User: The target is a DUF6966 domain-containing protein from the Telluria group.

Target sequence: MQENVQTVLLEMASLLRAYYDTDWGKAYEKLANYIVVSPDETARRILASYGGMGSINDVVLTSAGRPLIEENNRFDLLRSQLKRLCLNSLNGPSIS

Starting nanobody, numbered sequentially along the chain: QVQLQESGGGLVQAGGSLRLSCAASGNISSLSNMGWYRQAPGKEREFVAGIQWFGATNYADSVKGRFTISRDNAKNTVYLQMNSLKPEDTAVYYCAVTVFRLSGGGYHEDYWGQGTQVTVSS

In silico complex, binder last:
Amino acid sequence: MQENVQTVLLEMASLLRAYYDTDWGKAYEKLANYIVVSPDETARRILASYGGMGSINDVVLTSAGRPLIEENNRFDLLRSQLKRLCLNSLNGPSIS
Amino acid sequence: QVQLQESGGGLVQAGGSLRLSCAASGNISSLSNMGWYRQAPGKEREFVAGIQWFGATNYADSVKGRFTISRDNAKNTVYLQMNSLKPEDTAVYYCAVTVFRLSGGGYHEDYWGQGTQVTVSS
């Protein structure tokens, strides 16, 4: 779990630094470092960033004031994958 | 259950400054995201500024460079410093707090203040 999540976080952090905001990118790099050491606590912190005003859900990647198509498509996939992985880790799949 | 208490609104001349405060109490975690919305008469409520639990911020384009959001985690309080105010900034300003809860598989709860009036005279 933590290695798969770490890879997603590092790629998201790279995109955030390049096309959104340096402080957001640094925050996601720190999460990537901590997911290996404290997986459950870090997953909770990641999920907390998915709600409220100006959350990760509201991020649009831009360059020179213009939205980027391919980078935003990639970011959308990573953002959805990250949420799923964290929810599955903390909640576990159902067993019928 | 979270209670929000806003303060700092009022009447100010164009070019002036105001500082809004919003103190949050109750079942608040360190993983709360905080921010401000505003609503002018006859308009829809609009986002003004937000600050994440990790401290990063974002702003509506109309207020960038003039408004600054900050938070004091020890007091669970969010602030909005409003400089270079314009008549177009006249609105009721609402504090909002979003708290992440783990129970039930994880969810976000939104809490809203009562609003504080800011009036900017020309």

Expert: All structures and effects of sequence changes here are computed, not measured.

User: In the first round, how would you characterise the impact of the binder substitution L31P on the bound state?

Expert: It is predicted to be strongly destabilised. The binder's L31, in CDR1, rests against the target's helical R45 and A48. With proline, the nanobody has no reliable placement, so new contacts cannot be read. Proline restricts the backbone and may distort the loop.

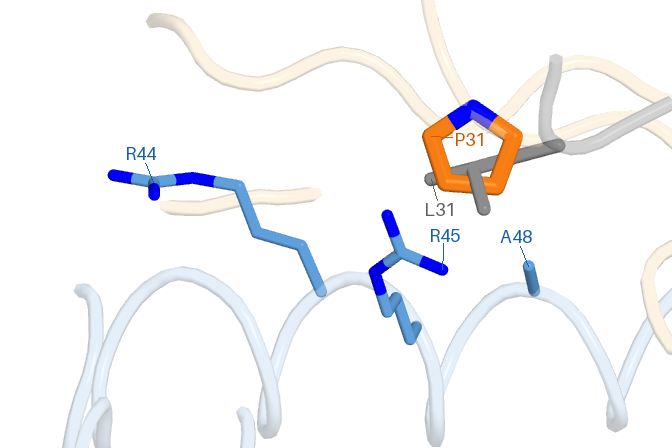
L31P beside target R44, R45 and A48, with the old side chain gray, the new one orange and target residues blue. Dashes in these pictures mark polar contacts in a single prediction; a bond that most other predictions lack is treated as absent in the text.

User: Which binds more tightly, N33A or the baseline?

Expert: The baseline, by prediction. N33 in CDR1 hydrogen-bonds to the backbone of target A48 and G51. Alanine's methyl group cannot make those bonds and only grazes G51, which probably explains the decline. The binder's H108 also loses its bond to target A48.

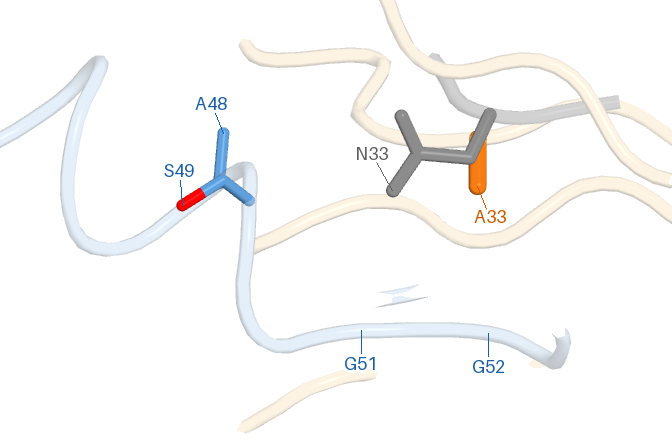
N33A with target A48, S49, G51 and G52.

User: Is N58Y bad news for binding?

Expert: No, predicted binding rises, and N58Y joins the baseline. N58 in CDR2 hydrogen-bonds to target Y20 and the G54 backbone. Tyrosine gives up both bonds but still lies against G54, where a flat ring may suit the exposed glycine backbone. CDR1 adjusts too: binder S32 takes over from L31 against target A48, and binder N33 moves a bond from target A48 to M53.

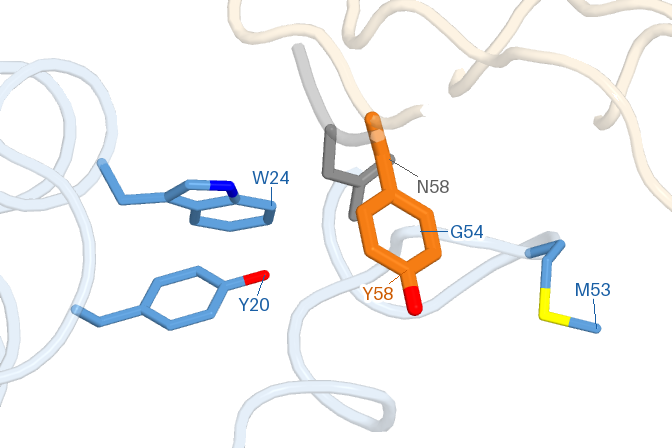
N58Y with target Y20, W24, M53 and G54.

User: Would N33H bind better or worse than this baseline?

Expert: Much worse, according to the prediction. Binder N33 now bonds to the backbone of target G51 and M53. Histidine keeps the M53 bond and touches G52 but loses G51, while binder Q52 loses its bond to target G54. The ring may fit this glycine-rich loop less well than a small amide.

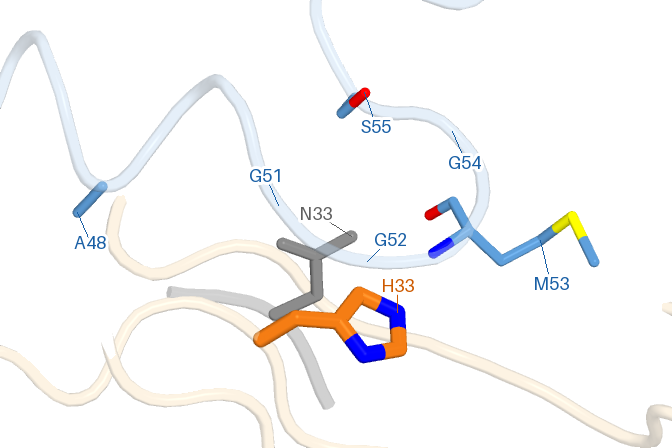
N33H with target A48 and the loop from G51 to S55.

User: Does Q52V show enhanced affinity?

Expert: No, predicted affinity is comparable, so the baseline keeps Q52. This CDR2 glutamine leans on target W24 and bonds to the G54 backbone. Valine retains only the W24 contact, suggesting that the hydrogen bond is dispensable.

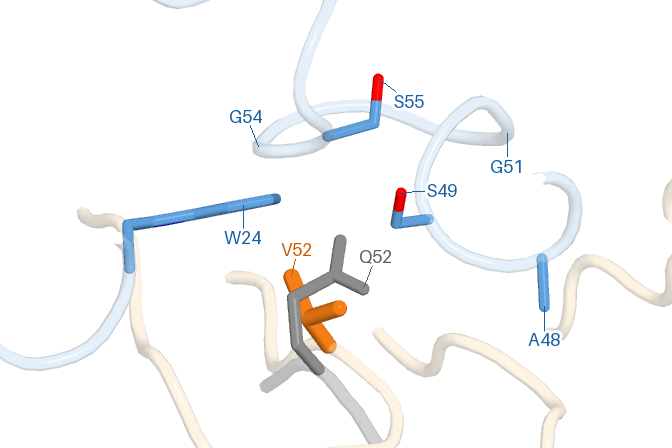
Q52V with target residues including W24 and G54.

User: What does G35A/T57K/H108Y do to the bound state?

Expert: It is predicted to be stabilised, and all three substitutions enter the baseline. In CDR3, H108 bonds to the backbone of target L47 and G51 and sits against Y50 and G51. Tyrosine drops the G51 bond, keeps the rest and adds packing against L47. Binder positions 35 in CDR1 and 57 in CDR2 make no consistent target contact before or after. The extra packing is a plausible contributor, but this round cannot separate the three effects.

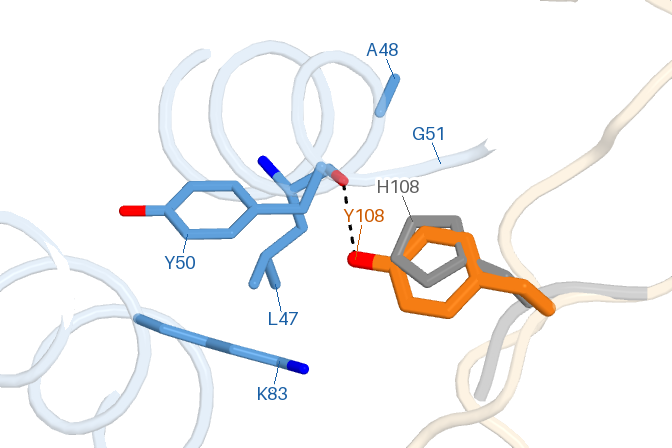
H108Y with target L47, A48, Y50, G51 and K83.

User: Compare Y108R with the baseline: which binds more tightly?

Expert: The baseline, by a wide predicted margin. Binder Y108 fits against target L47, Y50 and G51, whereas the arginine variant yields no trustworthy arrangement of the complex. A flexible, charged side chain may be a poor replacement for a ring on this largely nonpolar patch.

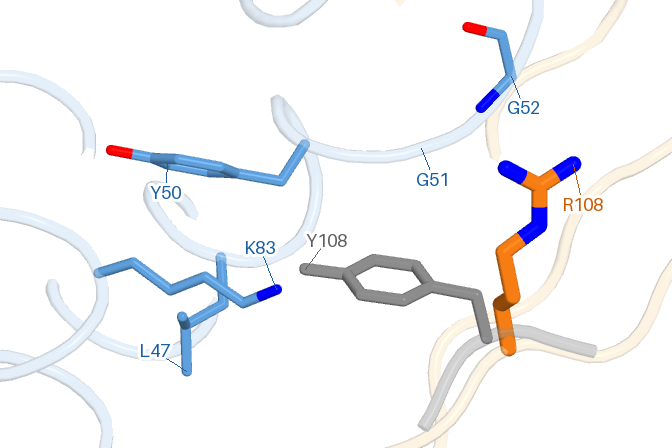
Y108R with target L47, Y50, G51, G52 and K83.

User: Is L102W bad news for binding?

Expert: Yes, predicted binding suffers. L102 in CDR3 touches target L90. Tryptophan reaches R44, L87 and N91 as well, but binder F100 loses target L87, and binder G105 loses its backbone bond to target N91. The bulky ring seems to gain contacts at its neighbours' expense.

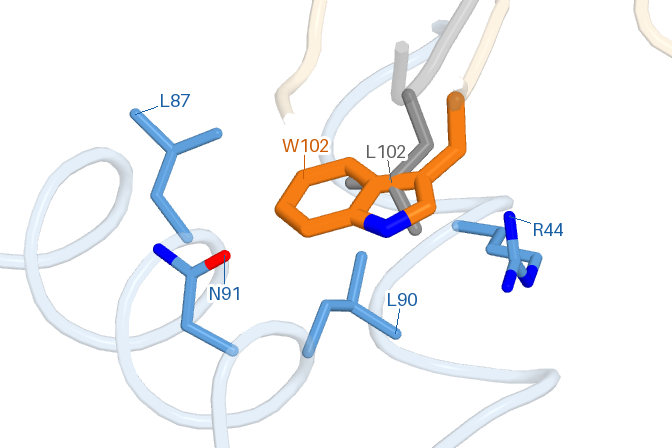
L102W with target R44, L87, L90 and N91.

User: Would Y108E bind better or worse than the baseline?

Expert: Far worse, as modelled. Glutamate touches target G51 and bonds to its backbone, but gives up tyrosine's contacts with L47 and Y50. Binder W53 and F100 also lose target L31 and L87, respectively. Since both charges fare badly at position 108, the site appears to prefer a ring.

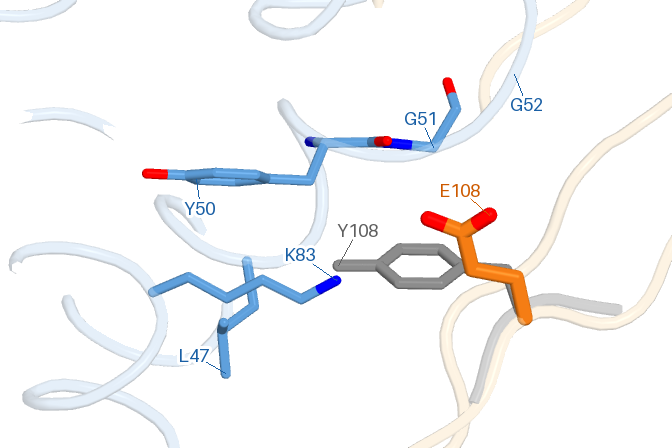
Y108E with target L47, Y50, G51, G52 and K83.

User: Does F100N enhance affinity?

Expert: No, predicted affinity is greatly diminished. F100 in CDR3 lies against target L47 and L87. Asparagine merely brushes R44, L47 and A48, and binder L102 comes away from target L90. A small polar amide probably cannot cover those leucines as a phenyl ring does.

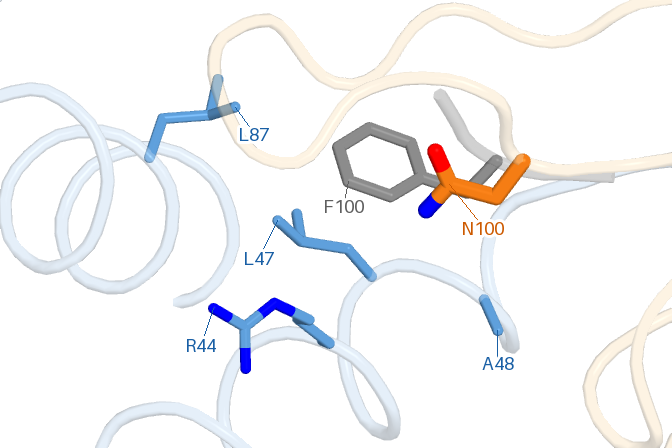
F100N with target R44, L47, A48 and L87.

User: How does F54M affect the bound state?

Expert: It is destabilised in the prediction. F54 in CDR2 nestles against target W24 and A27. Methionine keeps both and adds S49, but binder N33 loses its bonds to target A48 and G51. A flexible chain may hold this region less precisely than a rigid ring.

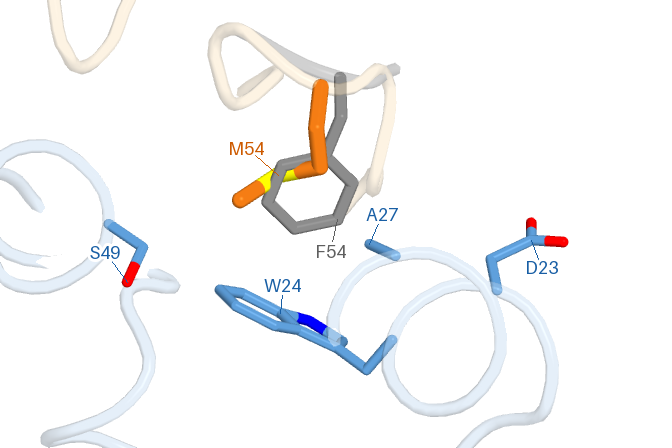
F54M with target D23, W24, A27 and S49.

User: Between F100K and the baseline, which binds more tightly?

Expert: The baseline is expected to bind far more tightly. Lysine replaces the ring lying on target L47 and L87, and no dependable binding position emerges. Putting a charge against leucines is probably costly, consistent with the asparagine result.

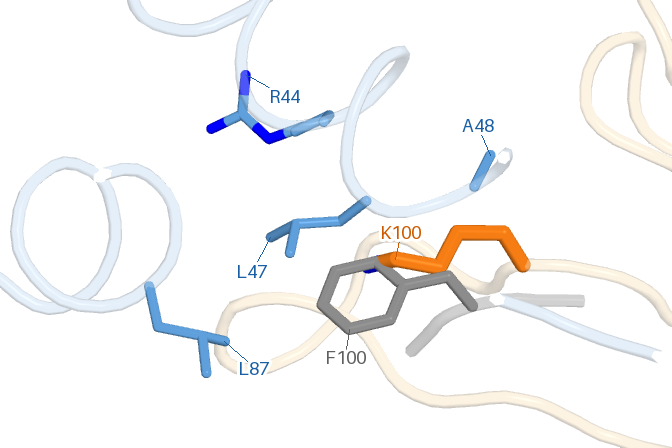
F100K with target R44, L47, A48 and L87.

User: Is F54Y bad news for binding?

Expert: Yes, predicted binding suffers badly. Unlike phenylalanine, tyrosine misses target W24, lying against A27, Y28, L31 and S49. Neighbouring binder W53 loses target L31 and its bond to the R45 backbone. Accommodating the added hydroxyl apparently moves the ring and disturbs CDR2.

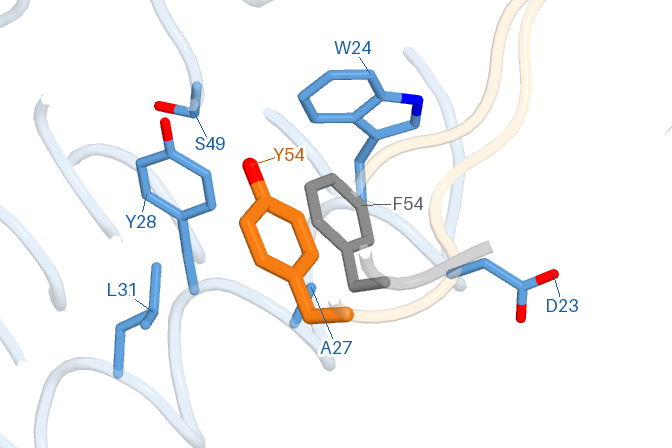
F54Y with target residues including W24, A27, Y28 and L31.

User: Would F54L bind better or worse than the baseline?

Expert: The prediction is much worse. Leucine also leaves target W24, meeting A27, K30, L31 and Y34 as the nanobody shifts. Binder W53 loses its hold on target R45 and A48. Of the replacements for F54, methionine alone keeps W24 and costs least, which suggests that this contact helps position the binder.

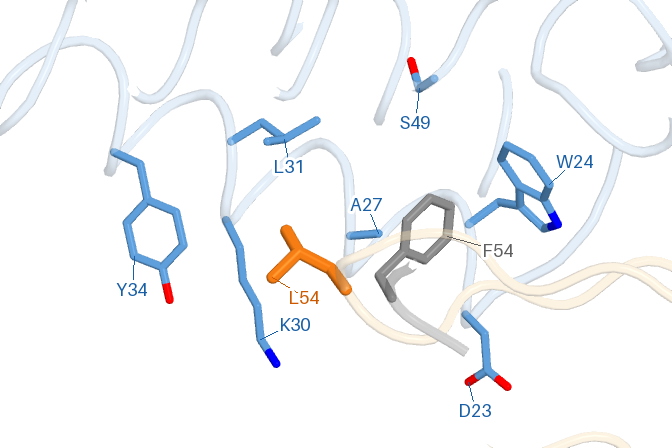
F54L with target residues including W24, A27, K30, L31 and Y34.

User: Does R101V show enhanced affinity over the baseline?

Expert: Yes, predicted affinity is enhanced, and R101V is carried forward. Neither residue at this CDR3 position contacts the target consistently, and the only addition is binder L31 touching target A48. The contacts do not really explain the gain.

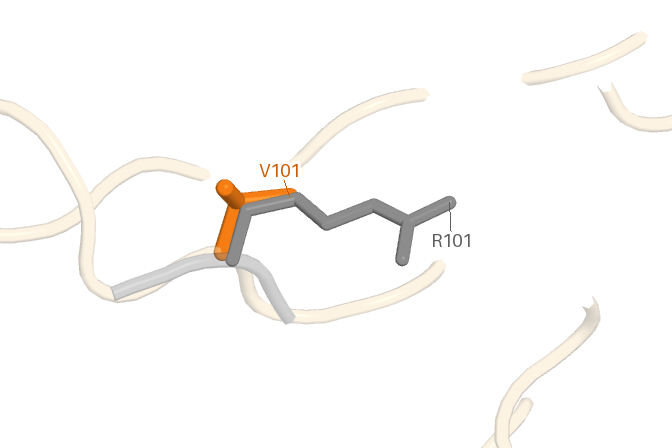
R101V, with no target residue near enough to be drawn.

User: How would you characterise the impact of Q52S on the bound state?

Expert: It is predicted to be severely destabilised. Binder Q52 rests on target W24, while serine makes no lasting target contact. Valine keeps that contact and is tolerated on an earlier baseline, so position 52 seems to need enough bulk to meet the tryptophan.

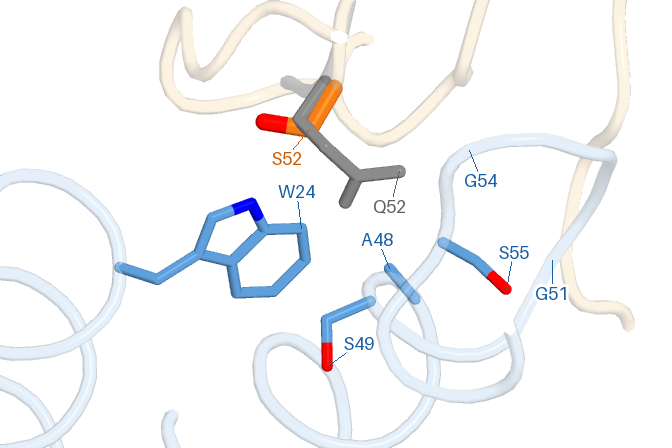
Q52S with target residues including W24, S49 and G54.

User: Which binds more tightly, N33Q/W53Y/L102I or the baseline?

Expert: The baseline, and the predicted gap is large. The variant sits differently on the target. At binder position 33, bonds to target A48 and G51 give way to glancing contact with R44 and A48. Position 53 in CDR2 trades target L31, R45 and A48 for G51, and position 102 moves from target L90 to D23 and W24. Each substitution looks conservative, and none can be singled out as the cause.

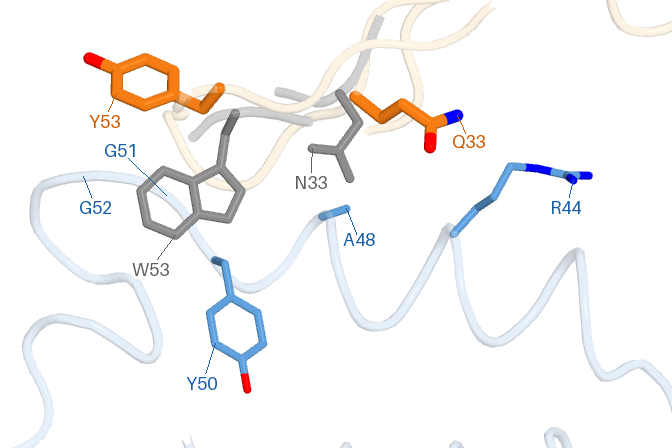
W53Y and N33Q, with the old binder laid onto the new pose, beside target R44, A48, Y50, G51 and G52.

User: Is F100M bad news for binding?

Expert: Yes, computed binding falls. Methionine keeps target L47 and picks up R44, but lacks phenylalanine's contact with L87. Binder W53 also loses target L31. The penalty is milder than for asparagine or lysine, suggesting that hydrophobicity helps and that the ring spans the leucines better.

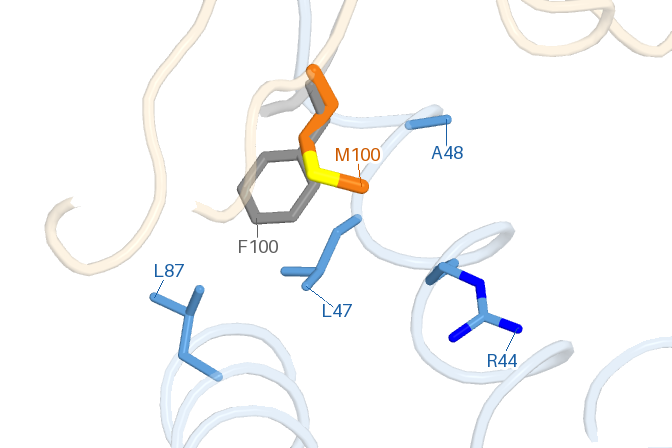
F100M with target R44, L47, A48 and L87.

User: Would Y58D bind better or worse than the baseline?

Expert: Worse, by prediction. Tyrosine covers target G54, whereas aspartate hardly reaches it, and a new contact between binder framework Y37 and target M53 does not compensate. With asparagine also behind tyrosine, a broad ring seems more useful here than a short polar group.

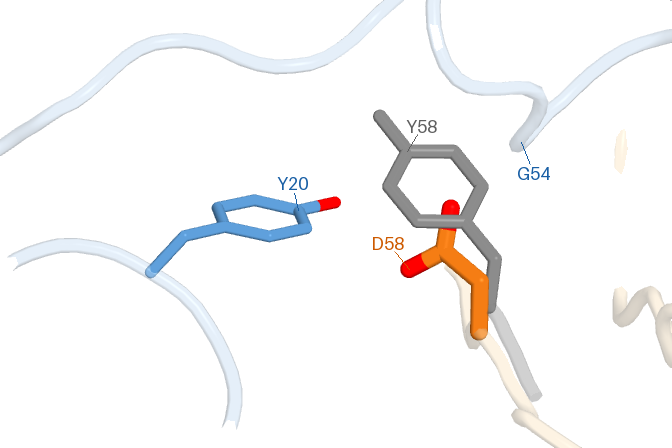
Y58D with target Y20 and G54.

User: Which design comes out best overall?

Expert: The one carrying G35A/T57K/N58Y/R101V/H108Y. It is predicted to bind far better than the starting nanobody, and its interface is modelled with confidence.

Its sequence: QVQLQESGGGLVQAGGSLRLSCAASGNISSLSNMAWYRQAPGKEREFVAGIQWFGAKYYADSVKGRFTISRDNAKNTVYLQMNSLKPEDTAVYYCAVTVFVLSGGGYYEDYWGQGTQVTVSS

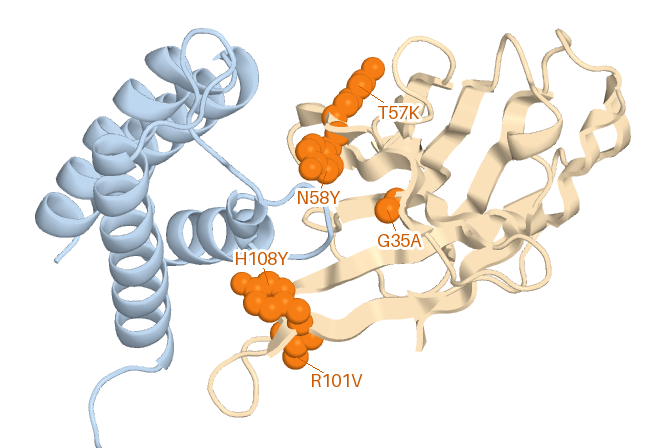
The whole final complex, with the target pale blue, the binder pale orange and side chains that differ from the start as orange spheres.

User: What does this target want from a binder?

Expert: The predictions favor well-fitted aromatic rings against its helices and glycine-rich loop, together with hydrogen bonds to its backbone. In CDR1, that means N33 bonding to target A48 and G51, with the binder's L31 resting on the adjoining helix. In CDR2, they favor phenylalanine at 54 against target W24 and A27, glutamine or valine at 52 to reach W24, and tyrosine at 58 over target G54. Binder W53 lies against target L31, R45 and A48, though it is never changed alone.

In CDR3, they favor phenylalanine at 100 across target L47 and L87, leucine at 102 on target L90, and tyrosine at 108 against target L47, Y50 and G51. Valine is preferred to arginine at 101 despite making no steady contact.

They disfavor proline at binder position 31, alanine or histidine at 33, serine at 52, aspartate at 58, charge at 100 or 108, and tryptophan's bulk at 102. Even similar side chains fall short of phenylalanine at 54 and 100, so a close fit appears to matter more than touching additional target residues.